Designing a minibinder against a bacterial sulfotransferase domain

The target is a sulfotransferase domain containing protein from a Gammaproteobacteria bacterium.

Target sequence: MFETLKEFNNIVISGPQRSGTRIAARIVVEDAKKIYIDEKDLNYHDFRLLEWYLDRGNVVIQCPGLCHLLHRITTSSTLIIMTIRPIEEILASEVRCWNDQSKLIELYKYGYSNGVISRIKYDFWNNHQKPILNERAREINYQSLERHPLFIKDRKNFRWDQTQ

Starting binder sequence: DSIALFGLYILHQYLVRAEKLFIKANNKKNKKEIKKELKKLMKEIKKALKDIKKGKLTGKETVKTIEKLYDKLSDIYDKVKK

Predicted starting complex, target first:
């Protein structure tokens, strides 16, 4: 993983909510020594801001809200990483973090749960986005992050699960 | 068809975003024009939802539709953010 990170000017990290995109980005930033761009810096959904930061270069961008547009990132200098987490673990994390029903209410009227949404996003990634991105697509298994020293430190110091 | 399900999910999310922008537009001098654009966009999104449900779009057409409607939503977002 780390040698691959050095081959690319930019790194984009995305995935379903509660799949570990923030901690994956933090680990990648530490190893790649690039500038961290948080989803807040993209107003969560602004693809044009994403393109603006990529054009500047030398960035690691965490953007779970742009998971549906990853295939539009066409520069060869940008690595795209999808965080992979079992649906059951995503649901368990959702229960711990989203007891506040306000976010769920927005999509309930259309019949969506986070488990359904995450499955739909992974299917789209596997069947459509990954083939287009080809050698610029990578996957990080959430479980592989749990042994990293930064993951262990962040777990003890604050409840970052609440922010994904 | 996984692309169709994805398209329905994304377009429903776009409706939620458009509804939020409709409320925020009340704080802008040009609110009447922005609200008119948002109503037109929401009609386009609802038509796309219907077409996908009826099987009228291929997978490629669905992806292109999502991208086109995202760009329109993004243009209106910029007007409300200013």
């Amino acid at each position: 993983m780390f040698e691959t990170l050095k081959e690319f000017n930019n790194i984009v990290i995305s995935g379903p909510q509660r799949s570990g995109t923030r901690i994956a980005a933090r680990i990648v930033v530490e190893d790649a020594k690039k500038i961290y761009i948080d989803e807040k810096d993209l107003n969560y959904h602004d693809f044009r801001l994403l393109e603006w930061y990529l054009d500047r270069g030398n960035v690691v961008i965490q953007c779970p809200g742009l998971c549906h547009l990853l295939h539009r990132i066409t520069t060869s200098s940008t690595l795209i990483i999808m965080t992979i987490r079992p649906i059951e673990e995503i649901l368990a994390s959702e229960v711990r973090c989203w007891n506040d029903q306000s976010k769920l209410i927005e999509l309930y009227k259309y019949g969506y749960s986070n488990g359904v949404i995450s499955r739909i996003k992974y299917d789209f990634w596997n069947n459509h986005q990954k083939p287009i991105l080809n050698e610029r697509a990578r996957e990080i298994n959430y479980q592989s992050l749990e042994r990293h020293p930064l993951f262990i430190k962040d777990r003890k110091n604050f409840r970052w699960d609440q922010t994904q | 068809d996984s692309i169709a399900l994805f398209g329905l999910y994304i377009l429903h999310q776009y409706l939620v975003r458009a509804e939020k922008l409709f409320i925020k537009a009340n704080n802008k001098k040009n609110k009447k024009e922005i609200k008119k654009e948002l109503k037109k966009l929401m009609k386009e999104i609802k038509k796309a939802l219907k077409d996908i449900k009826k099987g009228k779009l291929t997978g490629k057409e669905t992806v292109k539709t999502i991208e086109k409607l995202y760009d329109k939503l993004s243009d209106i977002y910029d007007k409300v953010k200013k």

All structures and binding effects here are computed, and only experiments could confirm them.

We begin with the binder edits R17G/E67Y/Y70F/D71E. In helix 1, R17 rests on target H45. In helix 3, E67 hydrogen-bonds to target H71, Y70 to the backbone of target H45 and F47, and D71 pairs with target R72. The design is predicted to impair binding severely, and no reliable pose emerges. Losing the Y70 hydroxyl may matter, but we cannot separate the edits.

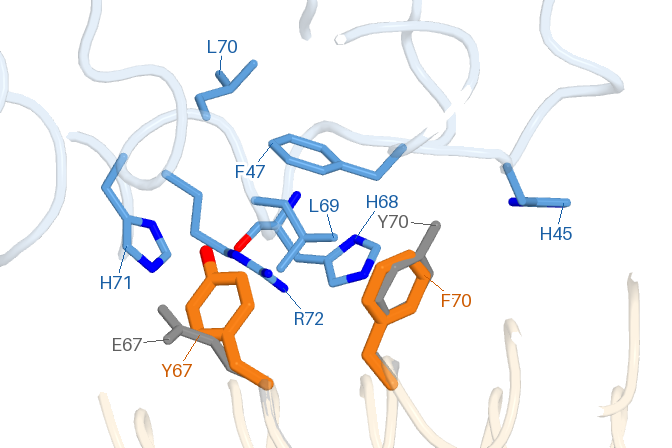
Y70F and E67Y are laid onto the starting pose near target H45, F47, H71 and R72, with old side chains gray, new ones orange and target residues blue. Each close-up shows one of several predicted models, with close polar atoms joined by dashes; the description keeps to bonds found in a majority of the models.

Next comes H12F/E67Q/S74R/Y77Q. H12 packs against target Y110 and Y112 and hydrogen-bonds to the latter. E67 meets target H71 and R72, S74 grazes target R48, and Y77 lies on target N43. This scores far below the parent sequence, our best so far, with no dependable placement. Phenylalanine cannot make histidine's hydrogen bond, and the new arginine may repel target R48.

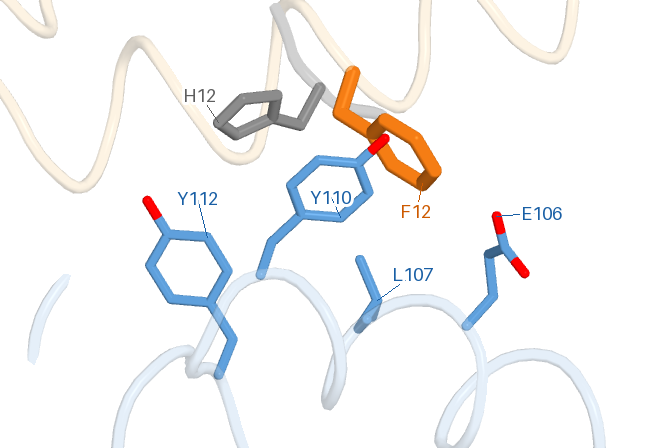
H12F is shown with target Y110 and Y112.

Now consider F6M/Y9M/I10S/V63H. F6 and Y9 sit against target I120 and K121, with F6 also reaching F124 and Y9 reaching Y112 and I117. I10 touches target H68, and V63 touches target H71, F124 and H128. The calculation favors this design, which becomes the parent sequence. Both methionines keep the rings' packing partners, S10 largely releases target H68, and H63 hydrogen-bonds to target H71. Flexible methionines may fit this hydrophobic surface better, though no edit is tested alone.

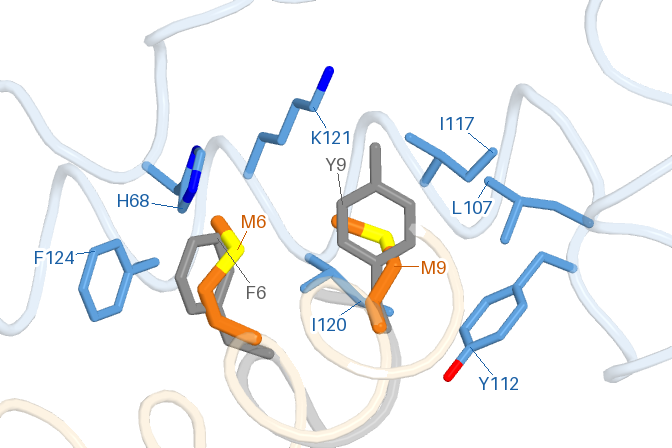
Y9M and F6M appear among target H68, Y112, I117, I120, K121 and F124.

In L5F/M9F/R17A, L5 and M9 share target I120, while R17 packs on and hydrogen-bonds to target H45. The result is a large predicted loss, and the binder's position becomes uncertain. The added rings might crowd one another, and alanine probably falls short of target H45.

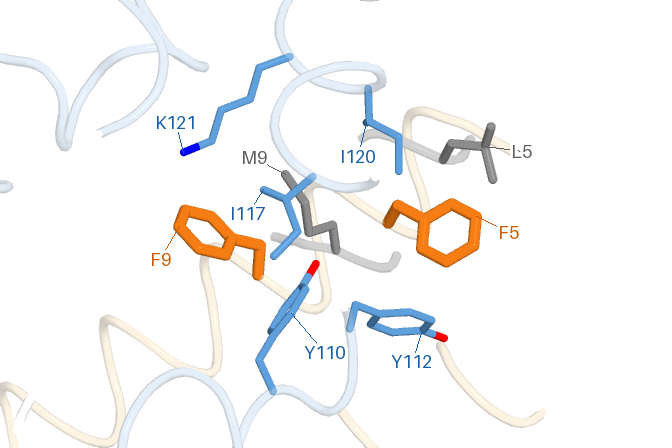
M9F and L5F are drawn near target Y112, I117 and I120.

M9K changes only the methionine nestled among target Y112, I117, I120 and K121. The modelled interaction gets much weaker, leaving no trustworthy pose. Lysine is about as long as methionine, so the likely problem is its charge, placed in a greasy site beside another lysine.

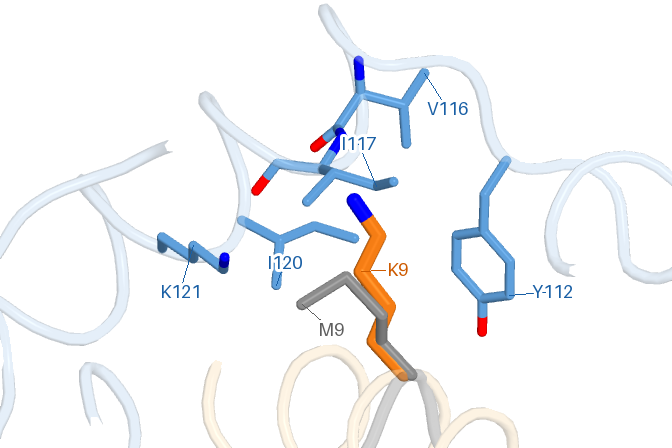
M9K is overlaid on the parent pose beside target Y112, I117, I120 and K121.

With R17K/K20T/Y77F, we alter R17 and Y77, both on target H45, and K20, which forms a salt bridge with target E106. The calculation strongly disfavors the combination. K17 only brushes target H45, and T20 and F77 find no lasting partner. Even conservative substitutions seem able to loosen these contacts, although the lost salt bridge could also be responsible.

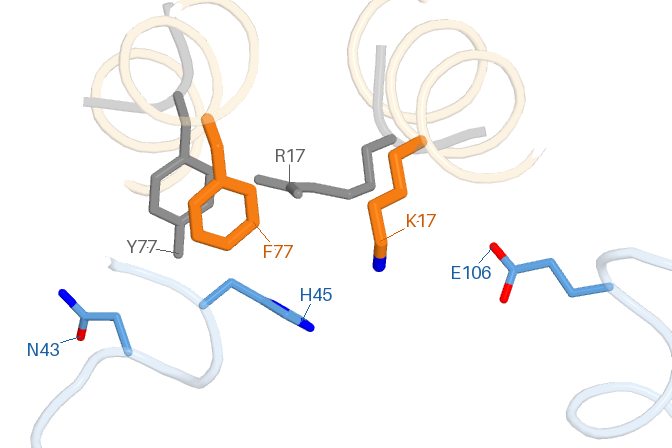
R17K and Y77F are shown with target N43, H45 and E106.

Take L5V/M9N/L15V/V16I. L5 and M9 meet the surface around target I120, L15 skims target Y110, and V16 lies against target E106 and Y110. The design scores far below the parent sequence and has no convincing pose. A short, polar asparagine at position 9 is a plausible cause, given what lysine does there.

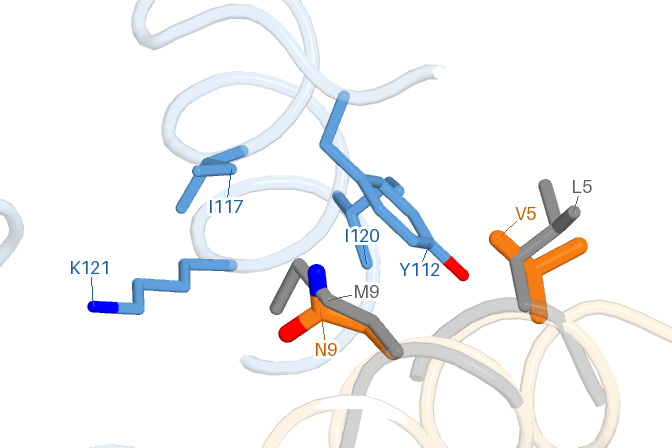
M9N and L5V are placed on the parent pose near target Y112, I117 and I120.

In L5P/V16I/E67D, the original residues pack on target I120, on E106 and Y110, and on R72, respectively. This is predicted to improve binding, and we carry all three edits forward. P5 stays on target I120, I16 extends to target L107 and K109, and D67 gains a salt bridge with target R72, while H63 loses its hydrogen bond. Broader packing and charge pairing may both help. Proline is probably tolerated because it sits near the helix's start, where fewer backbone amides need hydrogen bonds.

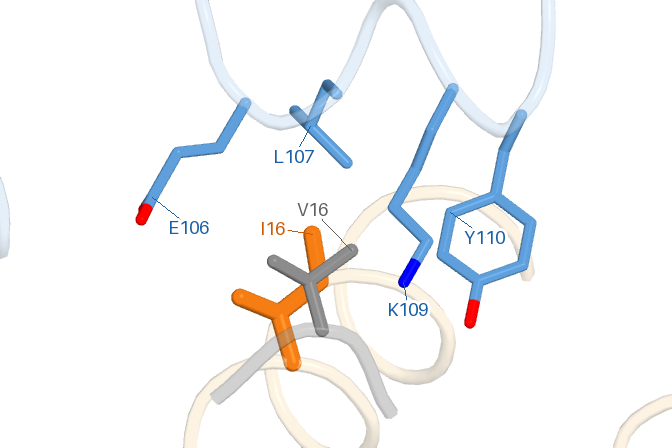
V16I faces target E106, L107, K109 and Y110.

We turn to S10T/Y14D/K20Y. S10 scarcely reaches target H68, Y14 packs on and hydrogen-bonds to it, and K20 pairs with target E106. Predicted binding falls sharply. T10 now packs on target H68, but D14 and Y20 make no stable contact. The extra methyl group apparently cannot offset the other changes.

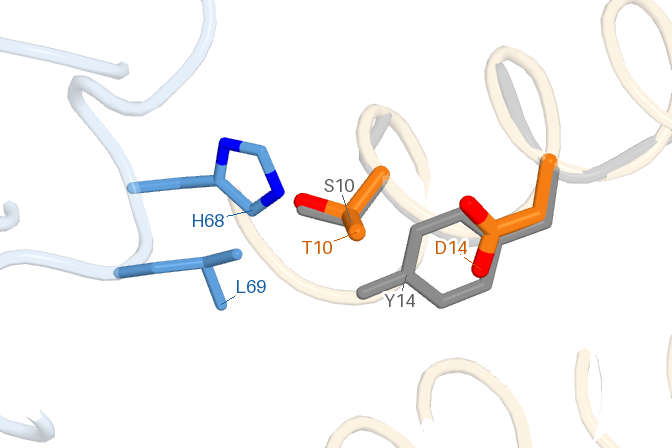
Y14D and S10T are drawn with target H68 and L69.

The design P5E/E19K/D71N/D78M replaces the proline on target I120 and three acids, paired in turn with target K109, R72 and R48. The calculation disfavors it. E5 gains a salt bridge to target R119 but approaches the like-charged target D123. N71 hydrogen-bonds to target R72, while K19 and M78 hardly engage. Giving up the established charge pairs probably costs more than the new one returns.

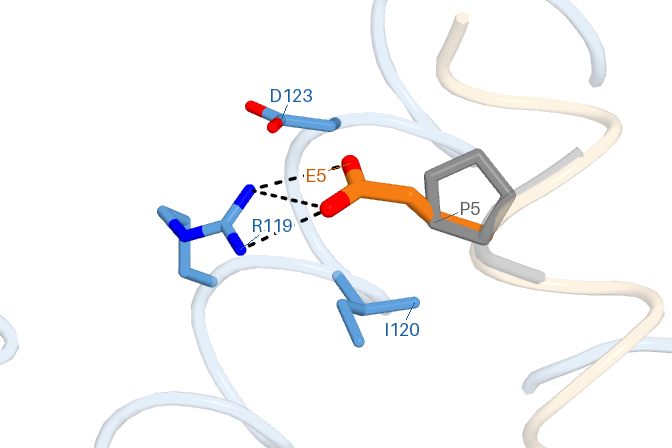
P5E is shown near target R119, I120 and D123.

Next is S2M/I16M/E19D/D75H. S2, in the opening loop, hydrogen-bonds to target N127 and H128, and I16 covers the patch around target L107. E19 and D75 pair with target K109 and R48. We get a large predicted loss. M2 merely packs on target N127, M16 misses target L107, and both salt bridges disappear. These losses probably add up.

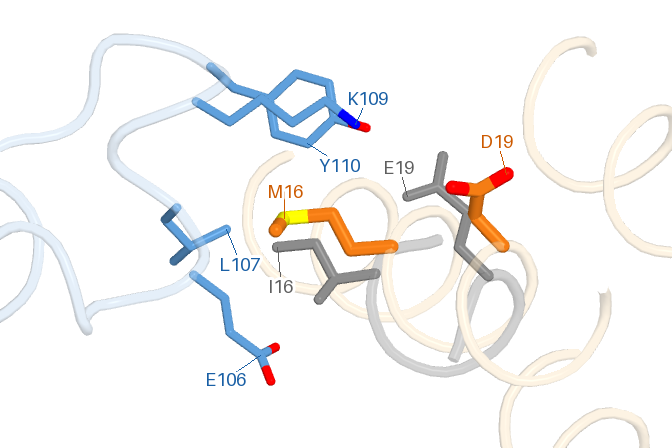
I16M and E19D appear with target E106, L107, K109 and Y110.

H63V restores the starting residue where histidine packs on target H71 and F124. The modelled interaction gets stronger, making this the parent sequence. Valine keeps both partners and adds target H128, suggesting that a compact hydrophobic group suits the site. An edit can evidently travel with a favored group without being the best choice later on.

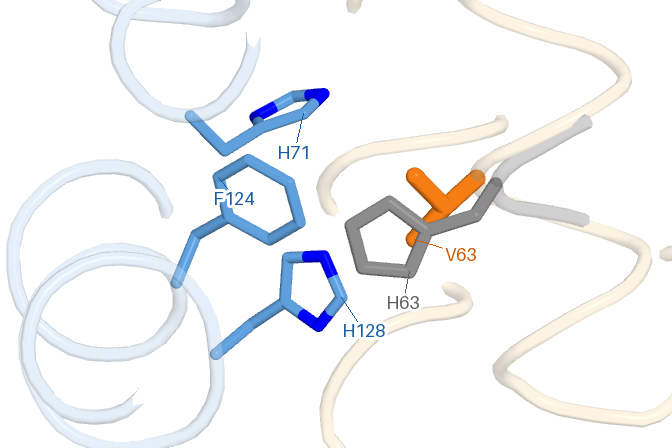
H63V is shown against target H71, F124 and H128.

Now we try Q13I/R17W/E19D/S74Y. Q13 grazes target E106 and L107, R17 rests on target H45, E19 pairs with target K109, and S74 hydrogen-bonds to target R48. Predicted binding is essentially unchanged, so the parent sequence stays. I13 packs on target L107, Y74 hydrogen-bonds to target D46, and D19 keeps the salt bridge this time. However, W17 hardly meets target H45, and binder Y14 loses its hydrogen bond and D78 its salt bridge. Gains and losses may cancel.

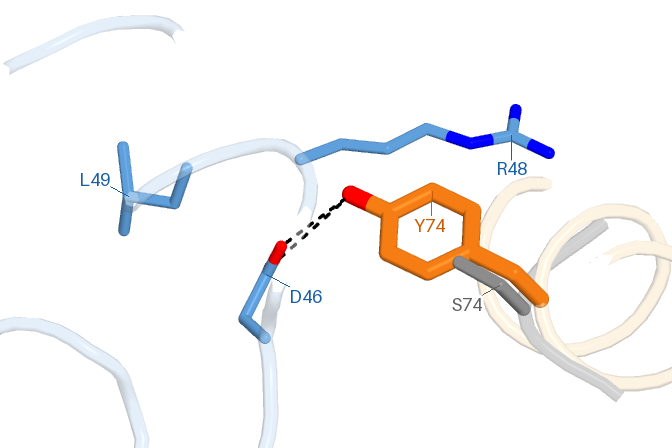
S74Y is drawn with target D46, R48 and L49.

In M6Y/M9F/H12E/V63I, the methionines cover the surface around target I120, H12 lies on target Y110 and Y112, and V63 spans target H71, F124 and H128. This is predicted to impair binding greatly. F9 and E12 keep their predecessors' partners, and Y6 gains a hydrogen bond to the backbone of target H68 while leaving K121. I63 leaves target H71, and binder I3 and Y14 also lose contacts. Extra bulk may shift the helices, but the contacts do not fully explain the drop.

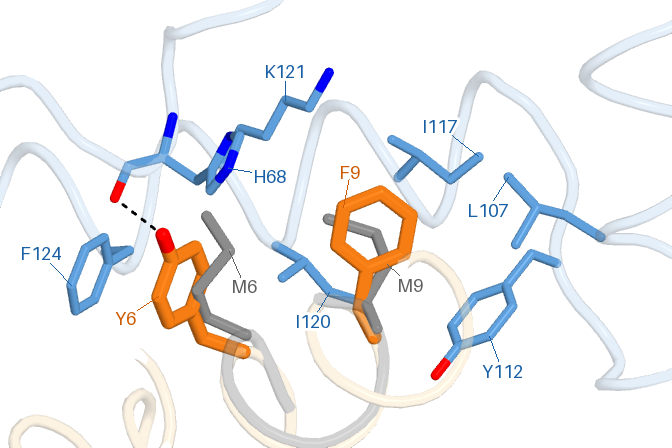
M9F and M6Y appear among target H68, Y112, I117, I120 and F124.

Consider S2N/L8I/Y14R/R17L. S2 and L8 make only glancing contact with target N127 and Y112, while Y14 and R17 lie on target H68 and H45. It scores far below the parent sequence. N2 and I8 remain marginal, L17 still packs on target H45, and R14 keeps the hydrogen bond to target H68 without the packing. The missing ring may matter, though the changes look modest for such a loss.

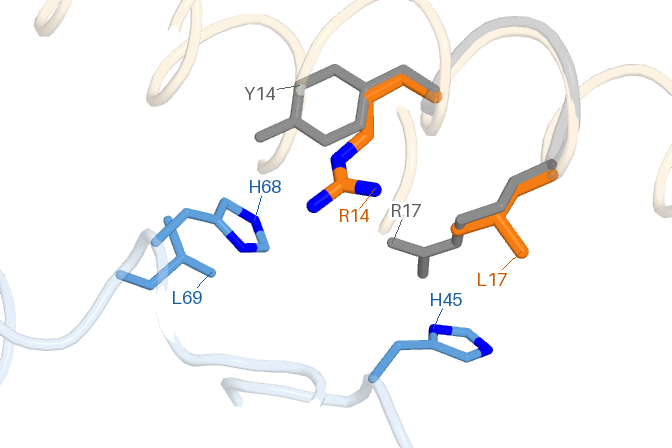
Y14R and R17L are shown with target H45, H68 and L69.

L8I alone changes the leucine that skims target Y112. The calculation sees no real difference, and we keep leucine. Isoleucine is equally peripheral, so the previous loss probably comes from the other edits.

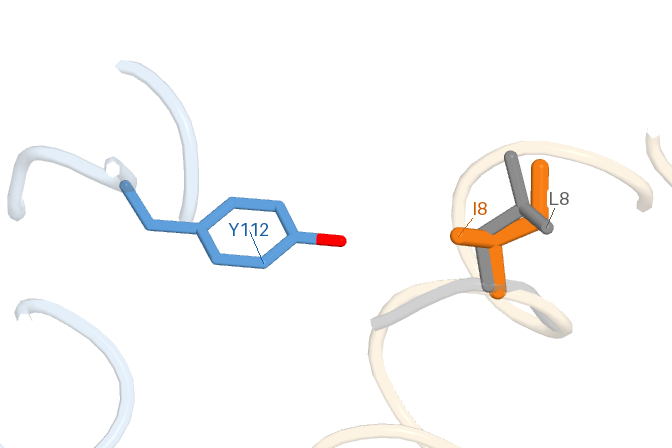
L8I sits beside target Y112.

With H12A/D67T/D75G, we replace the histidine on target Y110 and Y112, the aspartate on target H71 and R72, and the aspartate paired with target R48. The modelled interaction weakens. A12 retains only target Y110, T67 packs on target R72 without hydrogen bonds, and G75 loses the salt bridge. The missing polar contacts offer a likely explanation, and glycine may also destabilize the helix.

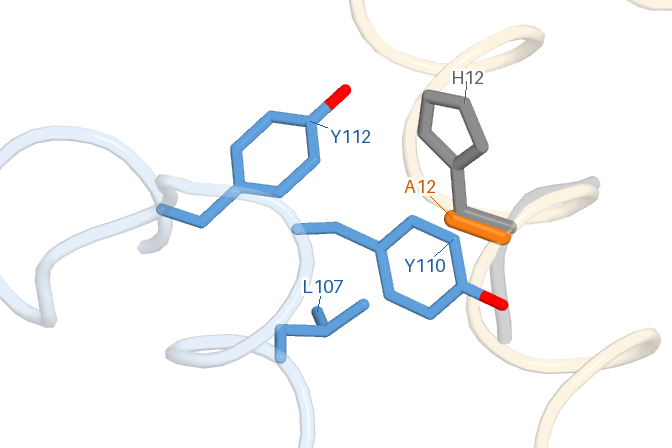
H12A is drawn with target L107, Y110 and Y112.

In M6K/V63I/D67E/D71N, M6 and V63 share target F124, while D67 and D71 both engage target R72. The design is heavily disfavored by the calculation, with no reliable pose. Lysine on the hydrophobic surface beside target K121 recalls M9K, although the accompanying edits prevent a firm attribution.

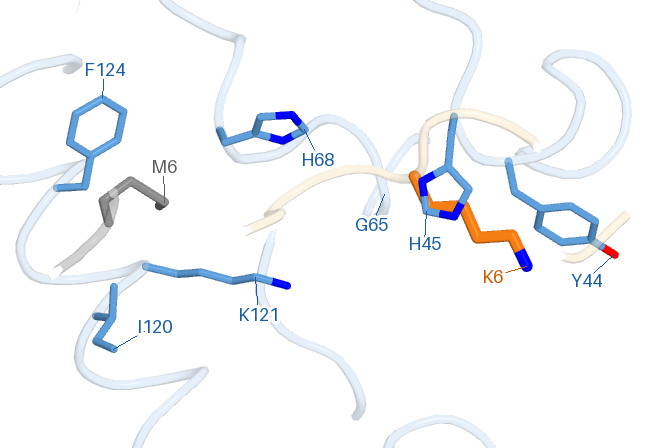
M6K is laid onto the parent pose near target H68, I120, K121 and F124.

The best design overall is therefore the one reached with H63V, carrying L5P/F6M/Y9M/I10S/V16I/E67D relative to the start. It scores far above the starting binder, and its interface is predicted with confidence.

Final binder sequence: DSIAPMGLMSLHQYLIRAEKLFIKANNKKNKKEIKKELKKLMKEIKKALKDIKKGKLTGKETVKTIDKLYDKLSDIYDKVKK

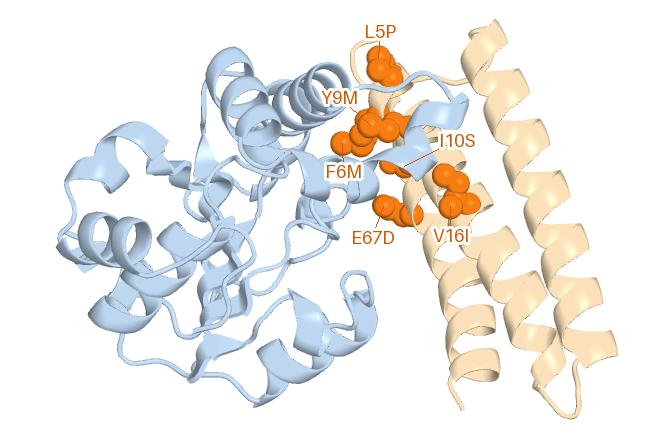
The final complex shows the target in pale blue, the binder in pale orange, and side chains that differ from the start as orange spheres.

So what does this target want? The predictions favor hydrophobic side chains on its surface around Y112, I117, I120 and F124, with methionines at binder positions 6 and 9. They also favor isoleucine at 16 against target L107 and Y110, and a compact valine at 63 among target H71, F124 and H128.

Around these, the favored design keeps rings that both pack and hydrogen-bond: H12 on target Y112, Y14 on target H68, and Y70 by target H45 and F47. Binder acids at 67 and 71 face target R72, those at 75 and 78 face target R48, and E19 and K20 pair with target K109 and E106. Position 8 accepts either leucine or isoleucine.

The clearest thing to avoid is lysine at binder position 9. With less certainty, because the edits come in groups, the predictions also argue against other polar residues at 6 or 9, added bulk around them, replacing Y14, and stripping away the salt bridges.